# Substitutions in a minibinder against a DUF3310 domain-containing protein

The target is a DUF3310 domain-containing protein from Actinomycetota.

Target sequence: MCQVMGIDMTENEITLTRDAGCPEHYRGDGFITCSRAMKSALAMWPAAMVLCSTMSIWWWCCAFKYMWRCMVKGKTLEYIDKAIDCLYRLRKEIKPCVKSQMKADRIIVGKSVEDR

Starting binder sequence: MKELLKKIIKSLKDPEAFKESLIDFVIYIVDKFDDDDIIEAIKEALKEMNDHLDKAKDDPDAAKPVKELQPLIDVILEQLQ

Here is the predicted structure of the unmutated complex.
Amino acid sequence: MCQVMGIDMTENEITLTRDAGCPEHYRGDGFITCSRAMKSALAMWPAAMVLCSTMSIWWWCCAFKYMWRCMVKGKTLEYIDKAIDCLYRLRKEIKPCVKSQMKADRIIVGKSVEDR
Amino acid sequence: MKELLKKIIKSLKDPEAFKESLIDFVIYIVDKFDDDDIIEAIKEALKEMNDHLDKAKDDPDAAKPVKELQPLIDVILEQLQ
């Protein structure tokens, strides 16, 4: 049927269209849906971090989805618990990547001696 | 679904394209995770994807993204059970 989802490109502009077909618990205000919010947030990730842990994107999106719907579907505490589990797994996946990036940054900048 | 997987395979050597295609792929799966009507089709496509990744891992320029993708696909398949 009618495609009322995603971002349209019109005359050098991106126009957000209403997604009336989106399921109620993900619909948001009809324009910023759960999936559109995820895409916007994930666009901020450096490609190097994505390549370091593709699994972290999965756990992040699962946590985001559970947080998005937790007050709408009537299983608030269950979905919060599931989001916590996903965040725990995300932290485990991303932790080695963050450590590697911190080592690279320290080599470039050097350590401040302002508070010893 | 198959178009998303083809996009990932075409992007294995370009980090920014790989990021974009991976994001689109993950969002699609998370969005469809509760749709029983298409779960079996998703499982079959992911198994086919693993076969393509097995072939691609012999290319040294694609080896790293293949190594990162295979565990992700396995976890997704496990969670679709």
């Amino acid at each position: 049927m009618c495609q009322v989802m995603g971002i349209d490109m019109t005359e050098n502009e991106i126009t957000l269209t209403r997604d009336a077909g989106c399921p109620e618990h993900y619909r948001g205000d009809g324009f910023i849906t759960c999936s559109r919010a995820m895409k916007s947030a994930l666009a901020m990730w450096p490609a190097a971090m994505v390549l370091c842990s593709t699994m972290s994107i999965w756990w992040w999106c699962c946590a985001f989805k559970y947080m998005w719907r937790c007050m709408v579907k009537g299983k608030t505490l269950e979905y919060i618990d599931k989001a916590i589990d996903c965040l725990y797994r995300l932290r485990k996946e991303i932790k080695p990547c963050v450590k590697s990036q911190m080592k690279a940054d320290r080599i470039i900048v050097g350590k401040s001696v302002e508070d010893r | 679904m198959k178009e998303l997987l083809k996009k990932i395979i075409k992007s294995l050597k370009d980090p920014e394209a790989f990021k974009e295609s991976l994001i689109d792929f993950v969002i699609y799966i998370v969005d469809k995770f509760d749709d029983d009507d298409i779960i079996e089709a998703i499982k079959e496509a992911l198994k086919e994807m693993n076969d393509h990744l097995d072939k691609a891992k012999d290319d040294p320029d694609a080896a790293k993204p293949v190594k990162e993708l295979q565990p992700l696909i396995d976890v997704i398949l496990e969670q679709l059970q």

Every structure and outcome here comes from prediction, and nothing was measured in the laboratory.

## Ile27Lys

Ile27Lys makes the starting design less likely to bind, by the model. In the binder's second helix, Ile27 rests against target Ser35, Met38, Lys39 and Leu42. Lysine hydrogen-bonds to Ser35 but leaves Leu42, and the binder's polar contacts with target Lys65 disappear. A positive charge beside target Lys39 is probably a poor replacement for a branched hydrocarbon. The starting design remains the parent.

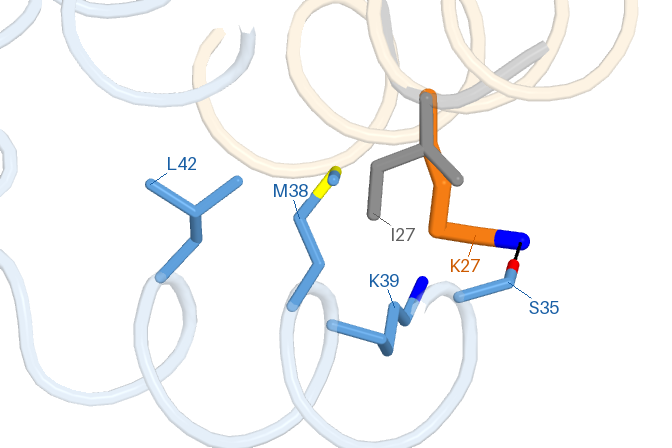
Ile27Lys near target Ser35, Met38, Lys39 and Leu42, with the old side chain gray, the new one orange and target residues blue. Throughout, dashed lines are the polar contacts of just the one model drawn; the text counts only contacts that most of the models share.

## Asp31Leu

Asp31Leu is predicted to be beneficial. Asp31, one turn further along the same helix, has no consistent contact with the target, whereas leucine reaches target Tyr26, Ser35 and Met38. A nonpolar side chain plausibly suits the aromatic ring and methionine better than a carboxylate, which is costly to strip of water. Although binder Asp34 loses its salt bridge to target Lys65, this variant becomes the parent.

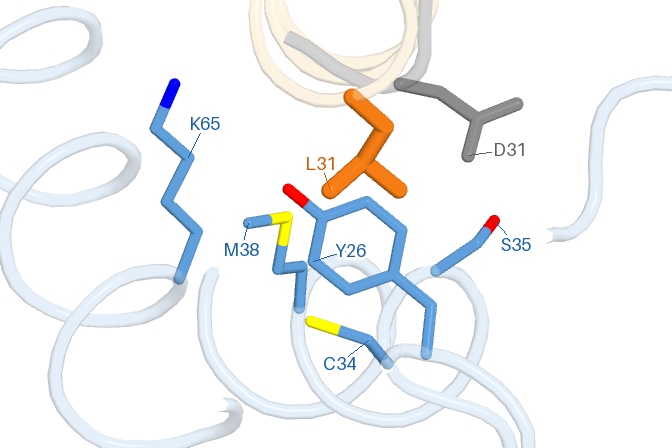
Asp31Leu with target Tyr26, Cys34, Ser35, Met38 and Lys65.

## Leu72Phe

With Leu72Phe, the model finds binding much less likely. Leu72, in the binder's fourth helix, lies against target Thr54, Met55 and Trp58, and phenylalanine keeps only Met55 and Trp58. That small difference hardly explains so large a penalty, though the rigid ring may fit poorly in a space that suits leucine. Leucine stays.

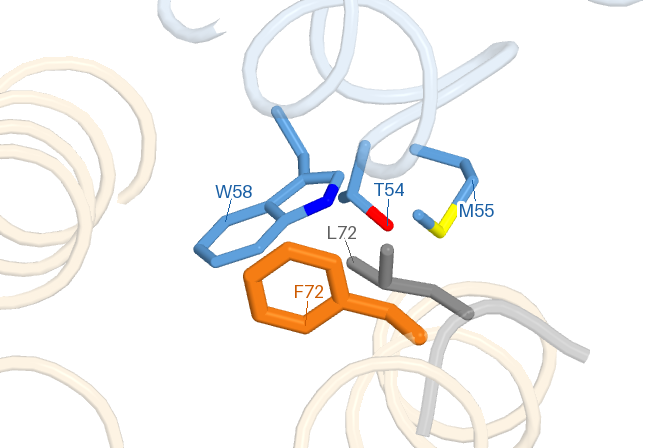
Leu72Phe beside target Thr54, Met55 and Trp58.

## Phe18Trp

Phe18Trp is predicted to be deleterious. Early in the second helix, Phe18 spans target Leu51 and Thr54, while tryptophan touches Leu51 alone. Binder Leu72 also loses Thr54, suggesting that the larger ring disturbs the packing where the two binder helices meet the target. The parent is unchanged.

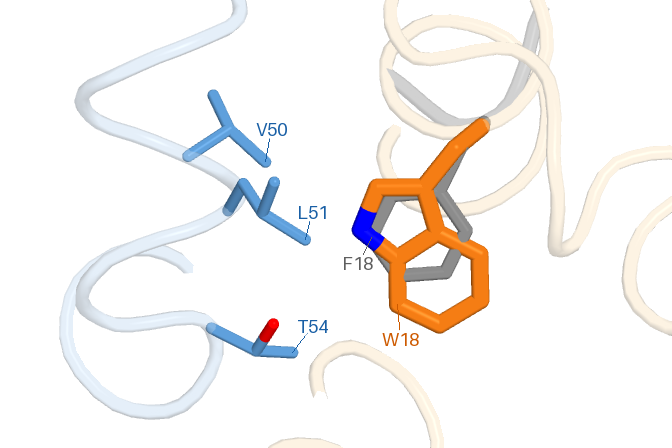
Phe18Trp near target Val50, Leu51 and Thr54.

## Lys64Tyr

Binding becomes less likely, by the model, with Lys64Tyr. Lys64 in the fourth helix only grazes target Leu51. Tyrosine settles against that residue and hydrogen-bonds to its backbone, so the contacts do not explain the outcome. Added contacts need not make a better design, and lysine is retained.

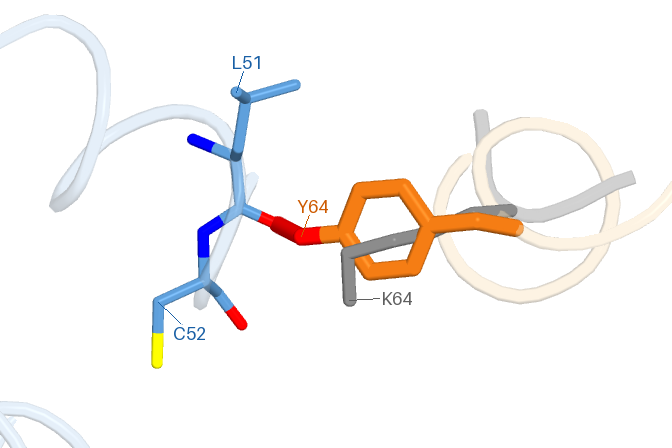
Lys64Tyr beside target Leu51 and Cys52.

## Ile23Met

The prediction for Ile23Met is deleterious. Both side chains touch target Leu42 from the second helix, and binder Leu22 gains a contact with target Ile57. Nothing here accounts for the setback, although the more flexible methionine may cost more to hold in place. The substitution is dropped.

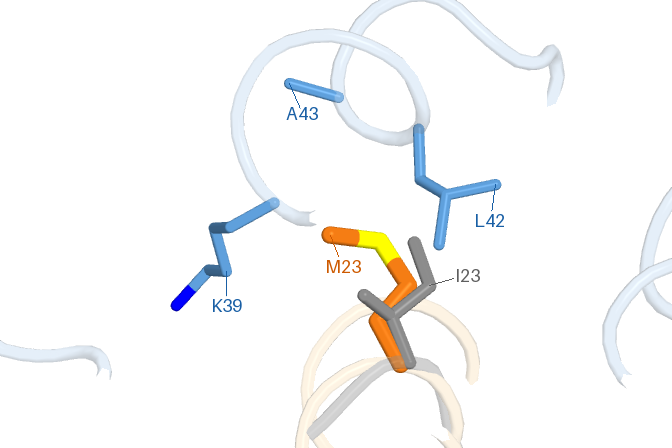
Ile23Met with target Lys39, Leu42 and Ala43.

## Ile27Phe

Ile27Phe leaves the binder far less likely to bind, according to the model. Of isoleucine's target partners, Ser35, Met38, Lys39 and Leu42, phenylalanine retains only Met38. New contacts from binder Val75 and Gln79 to target Trp59 do not compensate. Taken with the lysine variant, this suggests that the site needs a compact aliphatic shape as well as hydrophobicity. Ile27 stays.

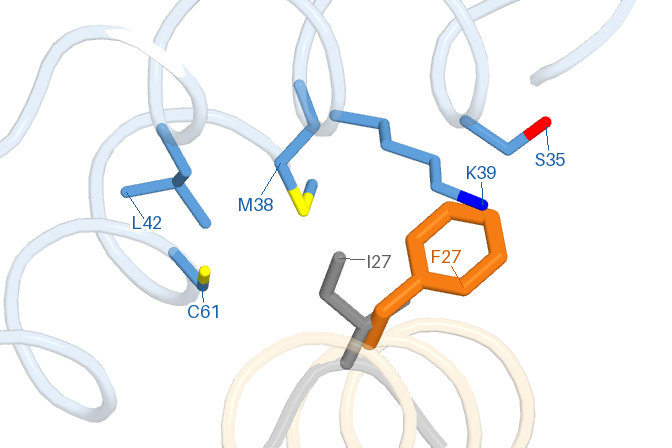
Ile27Phe among target Ser35, Met38, Lys39, Leu42 and Cys61.

## Leu5Val and Val30Gln

Together, Leu5Val and Val30Gln are predicted to be beneficial. Position 5, in the first helix, makes no lasting target contact with either side chain. In the second helix, Val30 touches target Trp58, Cys61, Cys62 and Lys65, and its backbone hydrogen-bonds to Lys65. Glutamine preserves all this and adds hydrogen bonds to the Trp58 backbone and to Lys65.

An amide can both donate and accept hydrogen bonds, which offers a plausible explanation, but neither substitution is tested alone. Both enter the parent.

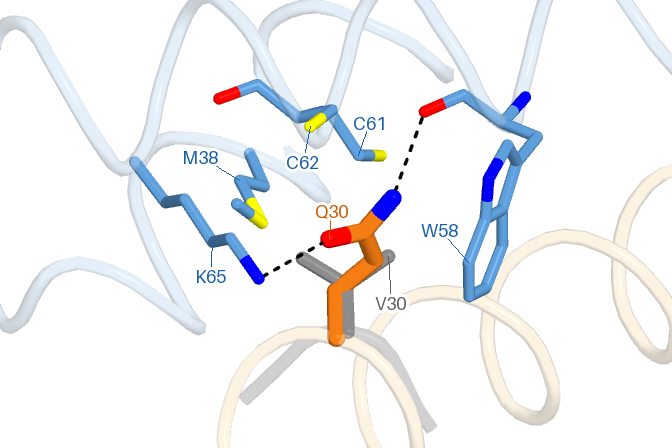
Val30Gln with target Met38, Trp58, Cys61, Cys62 and Lys65.

## Gln30Pro and Leu69Asn

Pairing Gln30Pro with Leu69Asn is predicted to be strongly deleterious. In the parent, Gln30 bonds to target Trp58 and Lys65, while Leu69 in the fourth helix merely brushes target Thr54. The model cannot place the variant reliably, so its contacts are unknown. Proline tends to disrupt helices, and asparagine could weaken the binder's own packing; either might be responsible. Neither is kept.

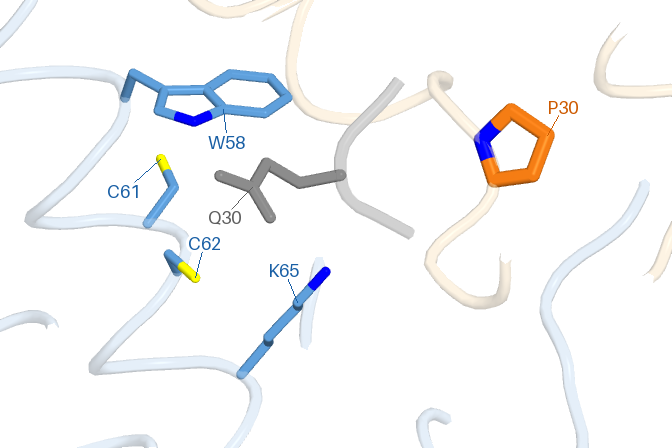
Gln30Pro, with the variant laid onto the parent's pose, near target Trp58, Cys61, Cys62 and Lys65.

## Leu31Ala

Leu31Ala comes out neutral in the prediction. Leucine in this parent covers target Tyr26, Cys34, Ser35 and Met38, whereas alanine reaches only Tyr26. The earlier gain at this position may therefore owe more to replacing aspartate with a nonpolar, helix-friendly residue than to leucine's wider reach. The parent keeps Leu31.

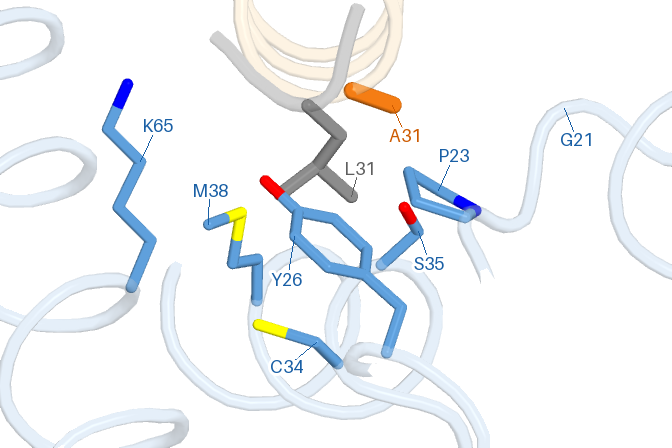
Leu31Ala with target residues including Tyr26, Cys34, Ser35 and Met38.

## Leu22Gln

The model rates Leu22Gln as less likely to bind. Leu22 meets target Thr54 from the second helix, and glutamine touches both Thr54 and Val50 without making a hydrogen bond to the target. An unsatisfied amide in largely nonpolar surroundings could be the cost. Binder Gln79 also loses its hydrogen bond to target Trp58. Leucine remains.

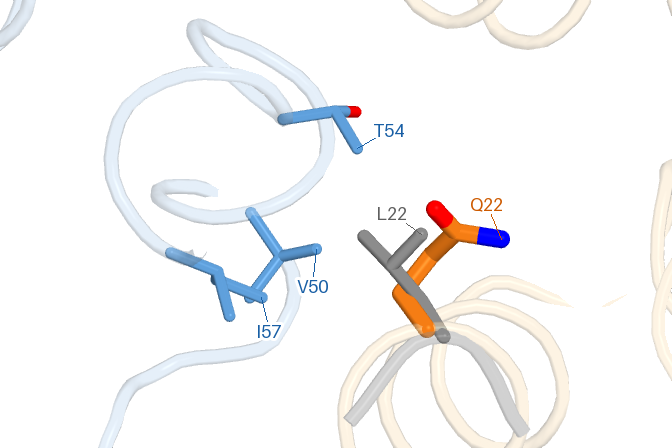
Leu22Gln near target Val50, Thr54 and Ile57.

## Leu72Gly and Val75Ile

A strongly deleterious effect is predicted for Leu72Gly with Val75Ile. In the parent's fourth helix, Leu72 contacts target Met55 and Trp58, and Val75 contacts Met55 and Trp59. Both replacements only skim Met55. Glycine removes a hydrophobic side chain and destabilizes helices, making it a reasonable suspect, but isoleucine's share cannot be separated. The pair is discarded.

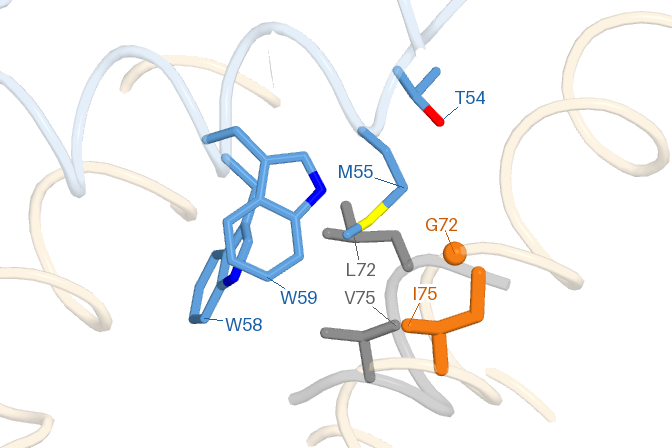
Leu72Gly and Val75Ile beside target Thr54, Met55, Trp58 and Trp59.

## Pro15Asp

Pro15Asp leaves the modelled likelihood of binding about the same. Both residues touch target Leu51 from the beginning of the second helix. Aspartate, like proline, is comfortable at a helix's amino terminus, and its charge may stay exposed to water here. Proline is retained.

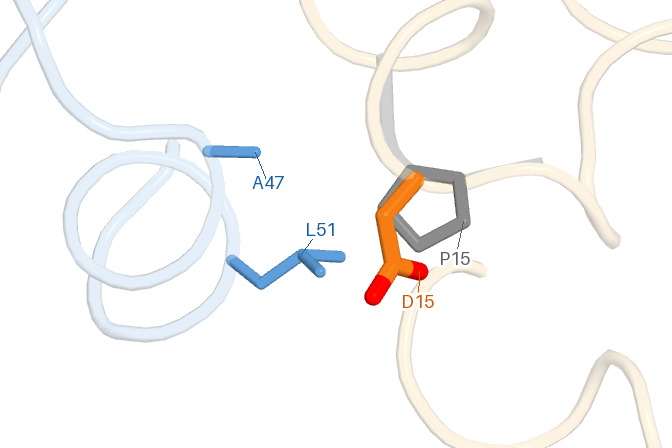
Pro15Asp near target Ala47 and Leu51.

## Phe33Met

Phe33Met makes the design more likely to bind, by the model. At the end of the second helix, both side chains lean on target Trp58, and the only other difference is a lost contact between binder Lys64 and target Leu51. The contacts thus leave the gain unexplained, though flexible methionine may adapt better to the indole ring. This variant is the new parent.

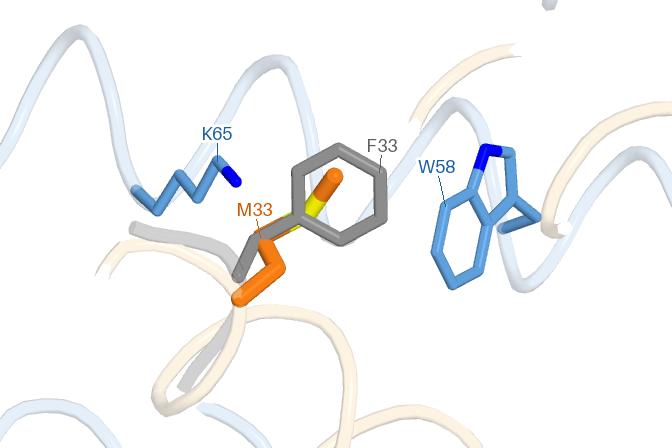
Phe33Met beside target Trp58 and Lys65.

## Leu72Glu and Ile76Tyr

Combining Leu72Glu and Ile76Tyr makes binding much less likely in the model. Leu72 and Ile76 both meet target Trp58 from the fourth helix, with Leu72 also touching Met55. Neither replacement holds a stable target contact, the binder shifts, and its Met33 leaves Trp58. A charge and a bulky ring together seem ill suited to this hydrophobic patch, though their effects are not isolated. The parent stands.

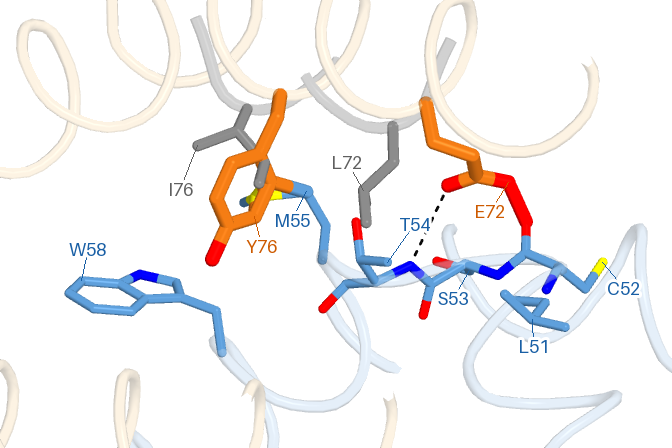
Leu72Glu and Ile76Tyr, with the parent laid onto the new pose, near target residues including Thr54, Met55 and Trp58.

## Asp24Ser

Asp24Ser is predicted to be neutral. Asp24 in the second helix forms a salt bridge with target Lys39, which serine scarcely reaches. The ion pair appears dispensable, perhaps because water competes well for both charges. Aspartate stays in the parent.

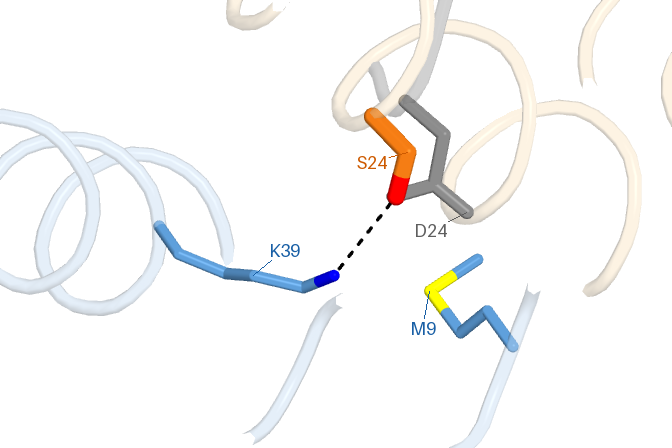
Asp24Ser with target Met9 and Lys39.

## Phe18Pro

For Phe18Pro, the predicted effect is severely deleterious. Proline keeps neither of phenylalanine's contacts with target Leu51 and Thr54. The binder moves, and its Lys19 loses hydrogen bonds to the backbone of target Ala43 and Trp45. Removing the ring while straining the helix probably unseats this end of the interface. Phe18 is kept.

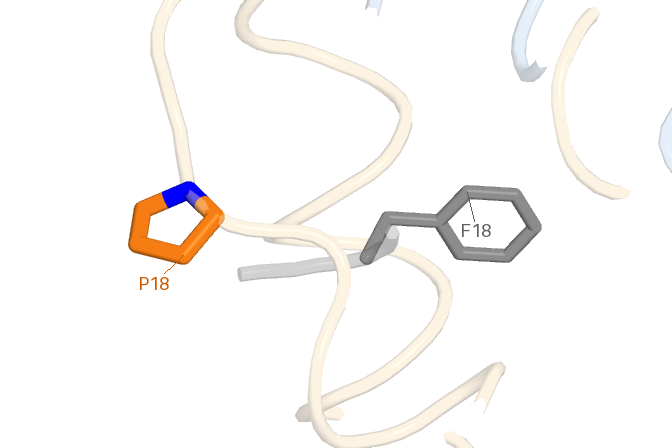
Phe18Pro, with the parent laid onto the new pose and no target residue close enough to be drawn.

## Phe18Tyr and Leu31Trp

Phe18Tyr with Leu31Trp yields a variant that the model considers less likely to bind. Tyrosine keeps target Leu51, adds Val50 and exchanges packing against Thr54 for a hydrogen bond. Tryptophan keeps target Tyr26 and Ser35 but trades Cys34 and Met38 for the loop residues Cys22 and Pro23. Binder Gln30 also loses its backbone hydrogen bond to target Lys65. Either larger side chain could disturb the fit, and neither is carried forward.

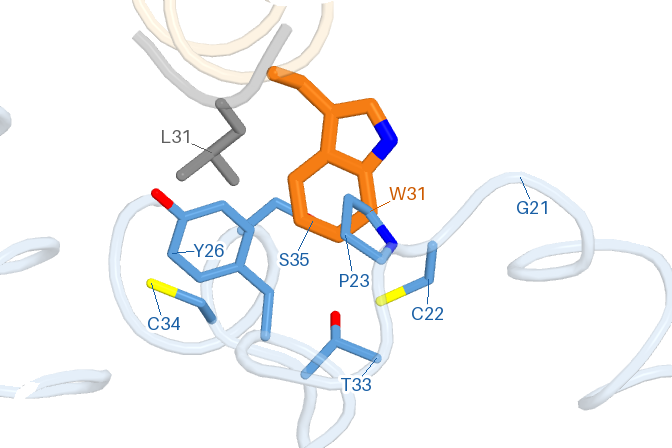
Leu31Trp with target residues including Cys22, Pro23, Tyr26, Cys34 and Ser35.

## The resulting design

The best design overall carries Leu5Val, Val30Gln, Asp31Leu and Phe33Met. By the model, it is far more likely to bind than the starting design, and its interface is predicted with confidence.

Final binder sequence: MKELVKKIIKSLKDPEAFKESLIDFVIYIQLKMDDDDIIEAIKEALKEMNDHLDKAKDDPDAAKPVKELQPLIDVILEQLQ

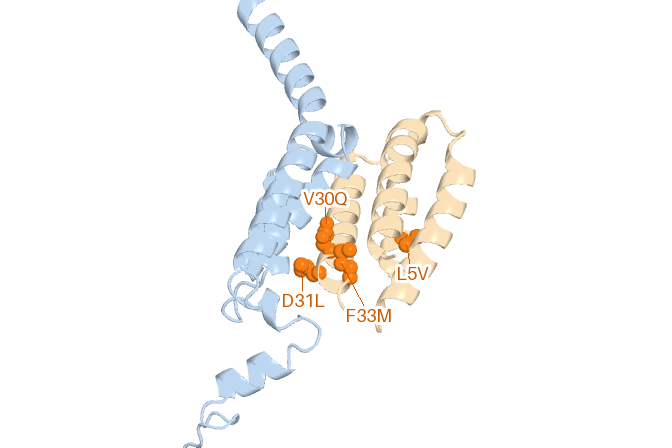
The whole final complex, with the target pale blue, the binder pale orange and side chains that differ from the start as orange spheres.

## What this target wants from a binder

The predictions favor a largely hydrophobic face built from the binder's second and fourth helices. Target Trp58 is central, surrounded by binder Val26, Ile29, Gln30, Met33, Leu72, Ile76 and Gln79, although not all of these are tested. Here the model prefers leucine at 72 and methionine over phenylalanine at 33. Glutamine at 30, introduced alongside Val5, supplies hydrogen bonds to the target's Trp58 backbone and Lys65.

On one flank, the predictions favor binder Phe18 and Leu22 against the target's Leu51 and Thr54 patch, with binder Lys19 bonding to the target backbone nearby. Further along, they favor isoleucine at 23 against target Leu42, isoleucine at 27 against target Met38, and leucine or alanine at 31 facing target Tyr26. Binder positions 15 and 24 appear more tolerant.

The model argues against larger rings at binder positions 18, 27, 64 and 72, and against polar or charged side chains at 22 and 27. Variants that put proline or glycine within the contacting helices also fare badly, though mostly as paired substitutions. Throughout, a side chain's fit appears to matter more than simply touching more of the target.